Mutating a nanobody against a bacterial CBS domain-containing protein

The target, a bacterial CBS domain-containing protein: MTIQSIAIKDYMSASLVMFTPEMEIMKAIQVLVKNCISAAPVINERGDLVGLLSEKECMKVAINAGYHEQHGGQVLDYMTAEVITVEADNTIIDMAKLFLKIGPRHYPVMEDNRLVGQMSRRDVLRALVDINKR

The starting nanobody, numbered sequentially along the chain: QVQLVESGGGVVQAGGSLRLSCAASGSLSKILAMAWYRQAPGNVRRLVAAINVANDEKNYEDSVRGRFTISRDNAENTVSLQMNSLKPEDTAIYYCNVKYYDYRKKDAYHSWGQGTQVTVSS

Backbone model:
């Protein structure tokens, strides 16, 4: 098996922590910290992707709390709303090319218009390690 | 619920510049992202540039990176696209797009502008 033939669905994070747009931002941060994850998709009541919340966006919450004593707000106030996604049958090499560009550090993975997972640079590297073992 | 008014298109020589502008208005909605798409003759509409309202992060199509700049004015809910070093292949109808959250429906939606023609002659 070569890296050109490996689908991202074989390496993506499929057990997703997910948020809603109206969830309190501090609750969402607590979940990211507790679960040791750097980003999570934001979904509506039907499970459709509407945004992405990452640790990077959450740094603005810390700044607001520190300089402006503003601790409130909702996920939708901080999330990245124009989210670039990838398809589950894209290859690891497609993802490597995408991650070399300036852009997001996490990509939600879609299959049949459903959110099925999330990809990071670490997931690509895990695939490379596995290929070198065989 | 979000209404869009586009301006700034026209005809320009190759190497020239144009600035597109789009103003968004509406009630009971939070604007989440603003973008420009384009549709060349015989092609599908595709993303040119987007800006996320919460963090001002910008995304560009590869062919325009370094030549086009997306920006917004928070006070007027206006998004602009500064287009420099224009090429004939940039000829297209340019569409403003806004992603917004409707508090009543608790969901995100897109609104589209009517389109503005940009023509780059050689």
């Amino acid at each position: 098996m070569t890296i050109q033939s490996i689908a991202i669905k074989d390496y993506m994070s499929a057990s997703l922590v997910m948020f809603t747009p109206e969830m309190e931002i501090m609750k969402a941060i607590q979940v990211l910290v507790k679960n040791c994850i750097s980003a999570a998709p934001v979904i509506n009541e039907r499970g459709d992707l509407v945004g992405l919340l990452s640790e990077k966006e959450c740094m603005k919450v810390a700044i607001n709390a520190g300089y402006h004593e503003q601790h409130g707000g909702q996920v939708l106030d901080y999330m990245t709303a124009e989210v670039i996604t990838v398809e589950a049958d894209n290859t690891i090499i497609d993802m490597a090319k995408l991650f070399l560009k300036i852009g997001p550090r996490h990509y939600p993975v879609m299959e049949d218009n459903r959110l099925v997972g999330q990809m990071s640079r670490r997931d690509v590297l895990r695939a490379l390690v596995d290929i070198n073992k065989r | 619920q979000v209404q869009l008014v586009e301006s700034g298109g026209g005809v320009v020589q190759a190497g020239g510049s144009l600035r597109l502008s789009c103003a968004a208005s509406g009630s009971l909605s939070k604007i989440l992202a603003m973008a420009w798409y384009r549709q060349a003759p015989g092609n599908v509409r595709r993303l040119v540039a987007a800006i996320n309202v919460a963090n001002d992060e910008k995304n560009y199509e590869d062919s325009v990176r370094g030549r086009f700049t997306i920006s917004r004015d928070n006070a007027e809910n206006t998004v602009s696209l500064q287009m420099n070093s224009l090429k004939p292949e940039d000829t297209a109808i340019y569409y403003c797009n806004v992603k917004y959250y409707d508090y009543r429906k608790k969901d995100a939606y897109h609104s589209w502008g009517q389109g503005t023609q940009v023509t780059v002659s050689s």

The structures here were modeled, so every effect on binding is a prediction rather than a measurement.

1. The model's output for N52I was severely impaired binding. In the binder's CDR2, Asn52 had packed against the target's Thr80 and Glu82 and hydrogen-bonded to the backbone of Ala81 and Glu82. Isoleucine is similar in size but has no polar group, which may be why the variant found no reliable pose. The starting design remained the incumbent.

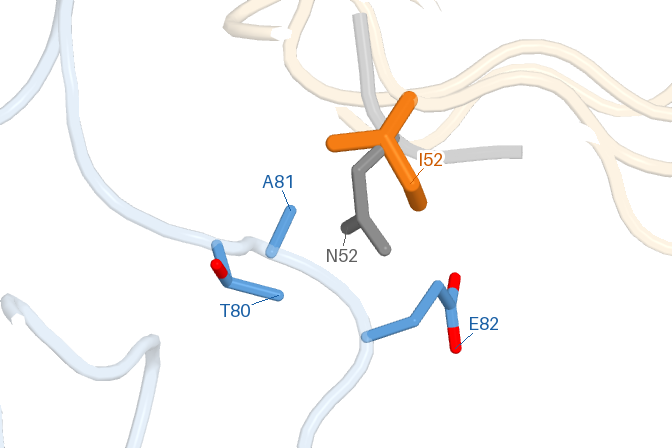
N52I beside the target's Thr80, Ala81 and Glu82, with the old side chain gray, the new one orange and target residues blue. In every panel, a dashed line is a polar contact in that particular model; the text goes by what most predictions agree on, which may be fewer bonds.

2. Introducing L32P gave a steep decline in predicted binding. Leu32, in CDR1, had rested on the target's Met79 and Ala81, whereas the proline variant could not be placed with confidence. Proline reaches less far and restricts the backbone, so it may have both given up a hydrophobic contact and bent the loop.

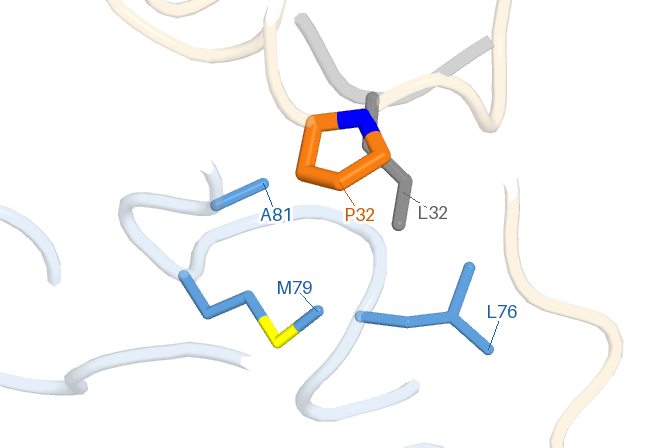
L32P, overlaid on the earlier design's pose, near the target's Leu76, Met79 and Ala81.

3. With N59F + Y103L, we saw looser binding in the model. The binder's Asn59 (CDR2) had only grazed the target's Glu82 and Ile84, and Tyr103 (CDR3) had only grazed Glu22, Gln74 and Leu76. Both replacements put purely hydrophobic groups near acidic residues, and no dependable pose emerged. The faint original contacts do little to explain the loss.

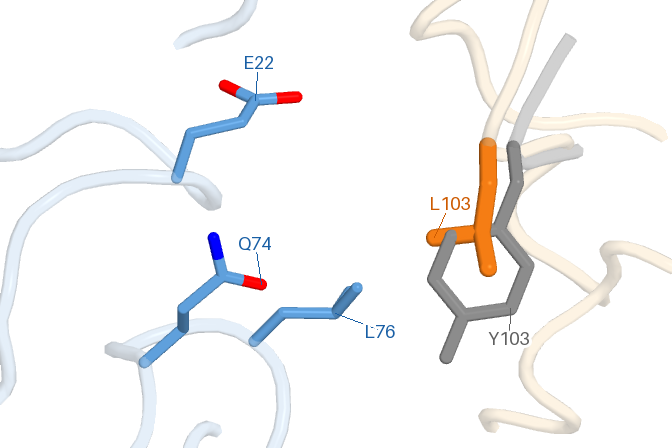
Y103L next to the target's Glu22, Gln74 and Leu76.

4. Once A50Q + Y101Q was adopted, the binder was predicted to hold the target far more loosely, with no clear pose. Its Tyr101, in CDR3, had lain against the target's Pro21, Glu22 and Leu76 while hydrogen-bonding to Glu22. Glutamine can form hydrogen bonds but lacks the ring's broad surface. In CDR2, Ala50 had just brushed the target's Glu82, and a longer side chain may have crowded it. Either mutation could have been responsible.

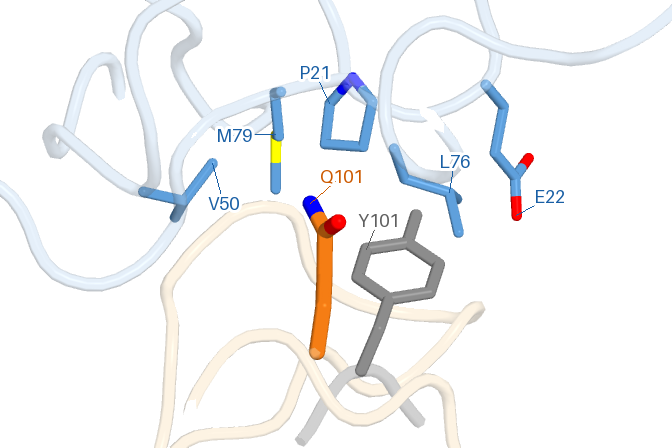
Y101Q, overlaid on the earlier design's pose, among the target's Pro21, Glu22, Val50, Leu76 and Met79.

5. Carrying Y101F + D107E, the binder was expected to bind much less readily. Phenylalanine kept the ring of Tyr101 but lacked the hydroxyl for bonding to the target's Glu22. Asp107, also in CDR3, had packed and hydrogen-bonded with the target's Asn44 and formed a salt bridge with Arg46, and glutamate moved that charge one carbon farther out. Conservative as both mutations were, the pose became uncertain, suggesting that at least one site needs precise geometry.

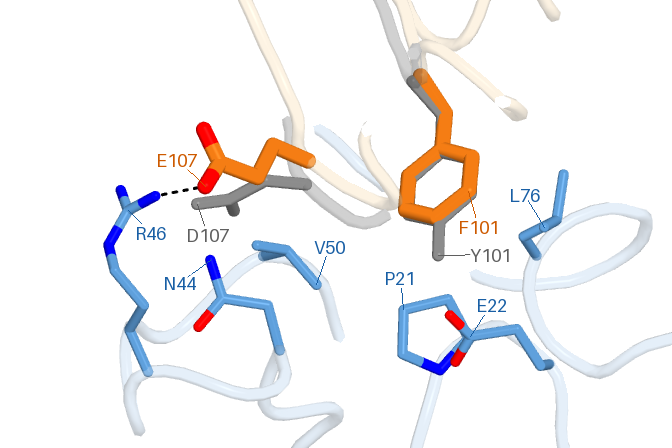
Y101F + D107E, with the target's Pro21, Glu22, Asn44, Arg46, Val50 and Leu76.

6. For N52D + E57P, the model reported badly impaired binding and no trustworthy pose. Aspartate has the shape of the binder's Asn52 but cannot donate hydrogen bonds, and it brought a negative charge toward the target's Glu82. The binder's Glu57, in CDR2, had formed a salt bridge with the target's Lys56 while sitting near the target's own Glu57. Proline removed both the attraction and the repulsion, and may have distorted the loop too.

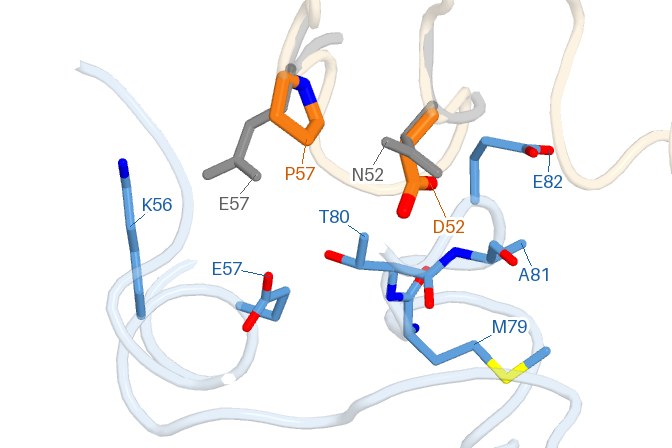
N52D + E57P, overlaid on the earlier design's pose, facing the target's Lys56, Glu57, Thr80, Ala81 and Glu82.

7. Introducing A33Y produced a sharp drop in computed binding. Ala33, in CDR1, had sat directly against the target's Glu82. With tyrosine there, the model could not settle on a pose, plausibly because a space that fitted a methyl group had no room for a ring.

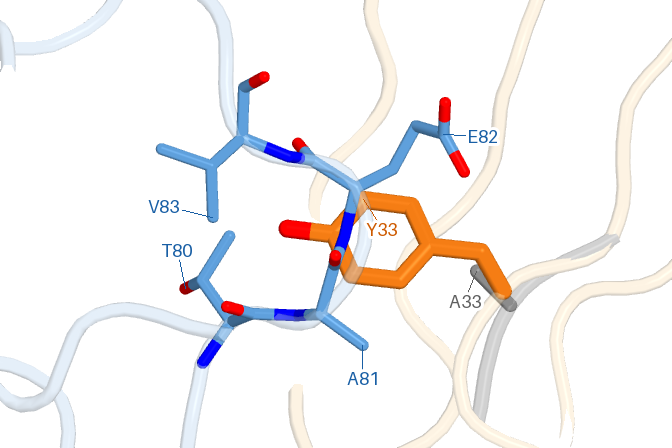
A33Y, overlaid on the earlier design's pose, by the target's Thr80, Ala81, Glu82 and Val83.

8. With Y103R + K106R, we saw much tighter predicted binding. Both CDR3 positions had been marginal, with Lys106 only skimming the target's Glu22, Asn44 and Glu45. Now Arg103 hydrogen-bonded to the target's Gln74, while Arg106 formed salt bridges with Glu22 and Glu45 and packed against the latter. The binder's Lys30 stopped packing on the target's Asp77. Arginine's long reach and broad charged tip probably suited this acidic patch, though the credit cannot be divided between the mutations. This variant became the incumbent.

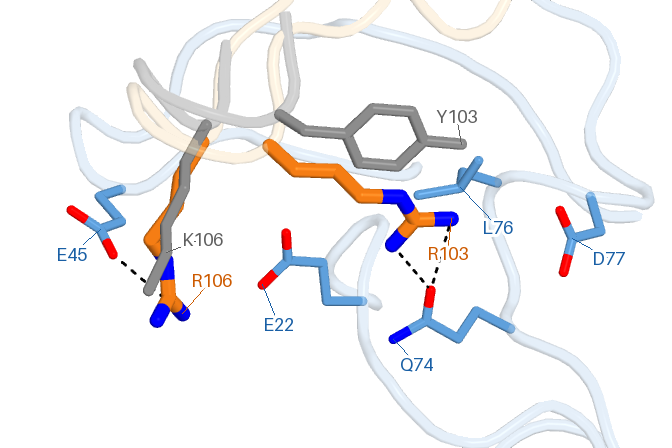
Y103R + K106R alongside the target's Glu22, Glu45, Gln74, Leu76 and Asp77.

9. With L32F + E57M added, the modeled binder held the target far more loosely and had no convincing pose. In the incumbent, the binder's Glu57 showed only its unfavorable approach to the target's Glu57, which methionine should have relieved. Phenylalanine may have been too bulky for Leu32's place on the target's Met79 and Ala81, but neither mutation was tested alone.

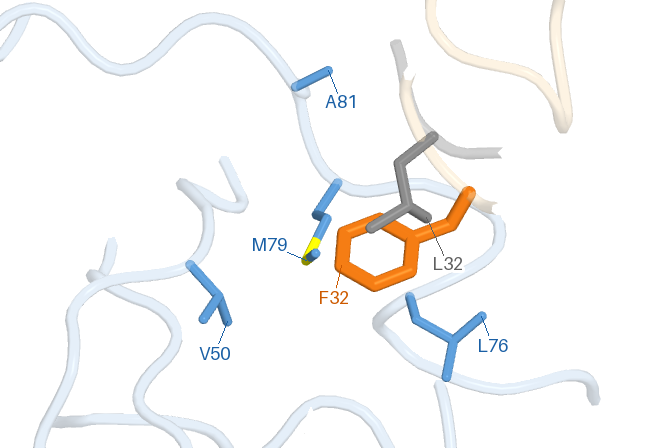
L32F near the target's Val50, Leu76, Met79 and Ala81.

10. Given N55Y + N59Y, the binder was predicted to bind far less readily. Asn55, in CDR2, had hydrogen-bonded to the target's Glu57 and Thr80, while Asn59 lay lightly against Glu82 and Ile84. The variant could not be positioned reliably, perhaps because tyrosine holds its polar group too far out to stand in for a compact amide.

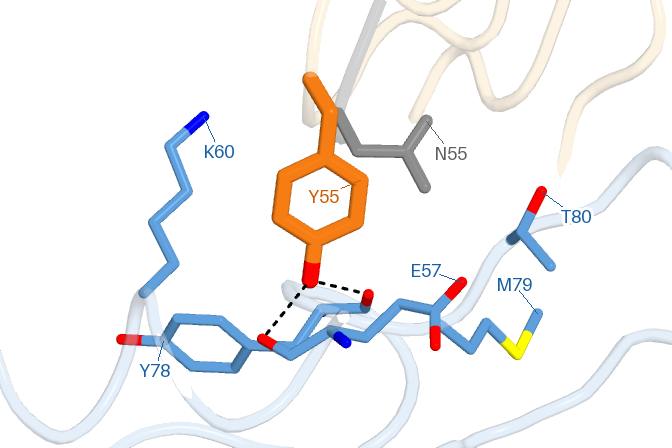
N55Y with the target's Glu57, Lys60, Tyr78, Met79 and Thr80.

11. The model's verdict on A54Q was strongly impaired binding. Ala54, in CDR2, had packed on the target's Tyr78 and hydrogen-bonded through its backbone to Lys60. Glutamine made only glancing contact with Lys60, Leu76, Met79 and Ala81. Elsewhere, the binder's Asn52 lost its hydrogen bonds to the target backbone and Leu32 came off Met79. A new salt bridge from Arg103 to the target's Asp77 did not compensate. The larger side chain seems to have pushed its neighbors out of place.

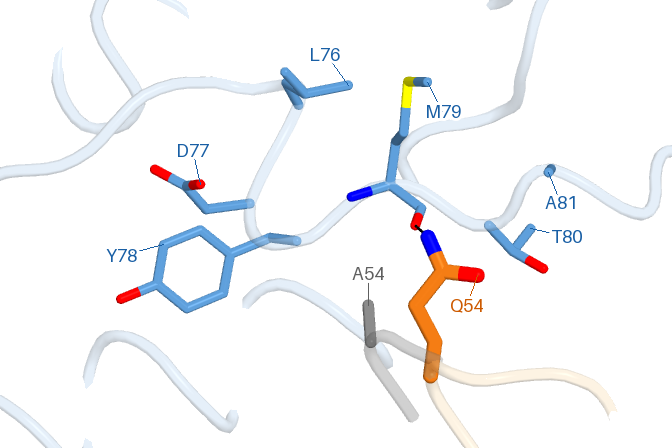
A54Q against the target's stretch from Leu76 to Ala81.

12. Introducing E57F brought an improvement in predicted binding. The binder's glutamate had sat close to the like charge of the target's Glu57, whereas phenylalanine packed against the neighboring Lys56. Removing the repulsion and laying a ring along lysine's hydrocarbon stem apparently outweighed the loss of the hydrogen bond from the binder's Asn55 to the target's Glu57. This variant, which kept both new arginines, became the incumbent.

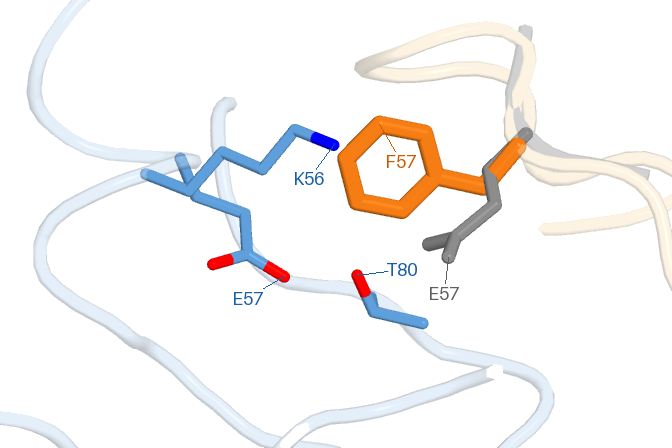
E57F beside the target's Lys56, Glu57 and Thr80.

13. With N59Y + R106N, we saw much looser computed binding and no secure pose. In the incumbent, Asn59 hydrogen-bonded to the backbone of the target's Glu82 and packed on Ile84. Arg106 lay against the target's Glu22 and Glu45, forming a salt bridge with Glu45. Short, neutral asparagine could not replace that charge pairing, and tyrosine may have fitted poorly at 59, so either could explain the result.

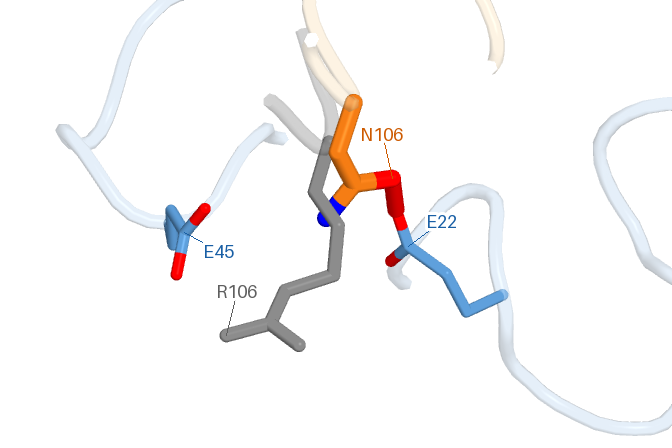
R106N opposite the target's Glu22 and Glu45.

14. Once R103Q + D107S was in place, the binder was expected to hold on far more loosely. Arg103 had a salt bridge with the target's Glu22 and a hydrogen bond to Gln74, but glutamine merely brushed Gln74 and Leu76. Ser107 managed a hydrogen bond to the target's Arg46, yet lost aspartate's salt bridge there and its hold on Asn44. Although the binder's Leu32 gained packing on Leu76, giving up the charge pairs probably cost more.

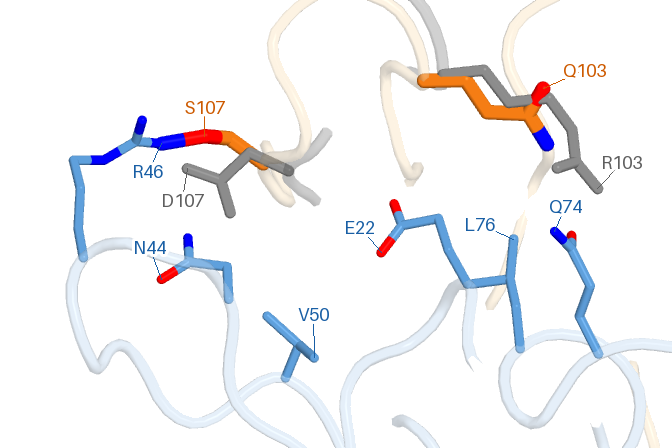
R103Q + D107S amid the target's Glu22, Asn44, Arg46, Val50, Gln74 and Leu76.

15. Bearing A33R + F57Q, the binder was predicted to bind much less readily. Where Ala33 had lightly touched the target's Ala81 and Glu82, arginine packed on Glu82 and formed a salt bridge with it. Gln57 made no lasting contact in place of the ring on the target's Lys56. The binder's Asn55 re-engaged the target's Glu57 and Arg103 packed on Leu76, but Asn52 lost its bonds to the target backbone and Ala54 left Tyr78. The new salt bridge may have come at the price of displacing CDR2, though the lost ring could also account for the decline.

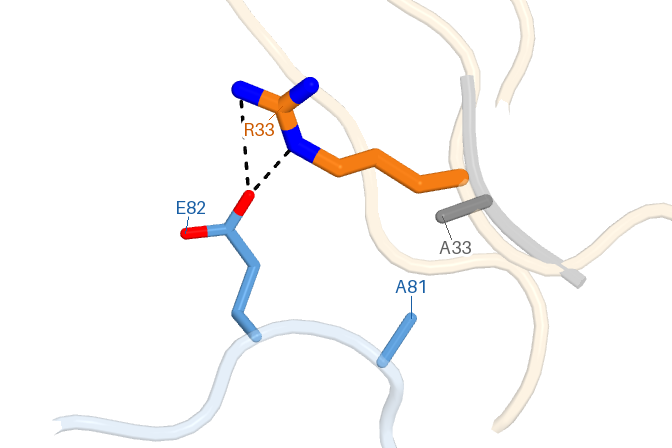
A33R next to the target's Ala81 and Glu82.

The best design was variant 12, carrying E57F + Y103R + K106R. It was predicted to bind far better than the starting nanobody, with moderate confidence in the modeled interface.

Its sequence: QVQLVESGGGVVQAGGSLRLSCAASGSLSKILAMAWYRQAPGNVRRLVAAINVANDFKNYEDSVRGRFTISRDNAENTVSLQMNSLKPEDTAIYYCNVKYYDRRKRDAYHSWGQGTQVTVSS

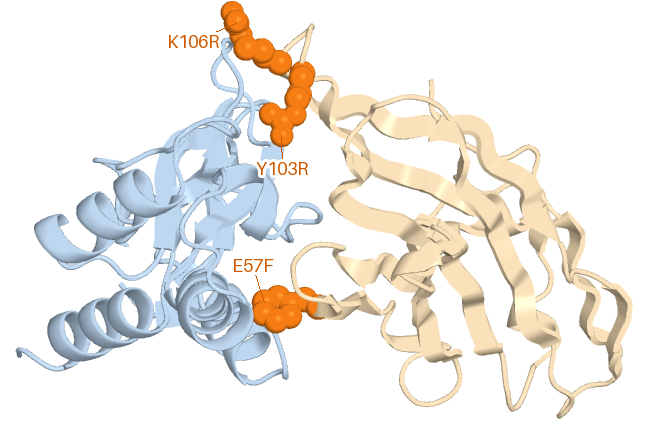
The final complex, with the target pale blue, the binder pale orange and the side chains changed from the start as orange spheres.

What does this target want from a binder? Around its Tyr78 to Glu82 stretch, the predictions favored a close fit: leucine at binder position 32, alanine at 33 and 54, and compact polar asparagines at 52, 55 and 59. The binder's Lys99 also bonded to the backbone there, and Lys30 paired with the adjacent Asp77, though neither was varied. At 57, the predictions preferred an aromatic ring on the target's Lys56 to an acid near its Glu57.

In CDR3, they favored arginines at 103 and 106 facing the target's Glu22, Glu45 and Gln74, Tyr101 against Pro21, Glu22 and Leu76, and Asp107 paired with Asn44 and Arg46. Much of that evidence came from double mutations, so individual contributions remain uncertain. The predictions argued against extra bulk at 33 or 54, proline at 32, neutralizing the CDR3 charges, and any new contact that costs Asn52 its grip on the target backbone.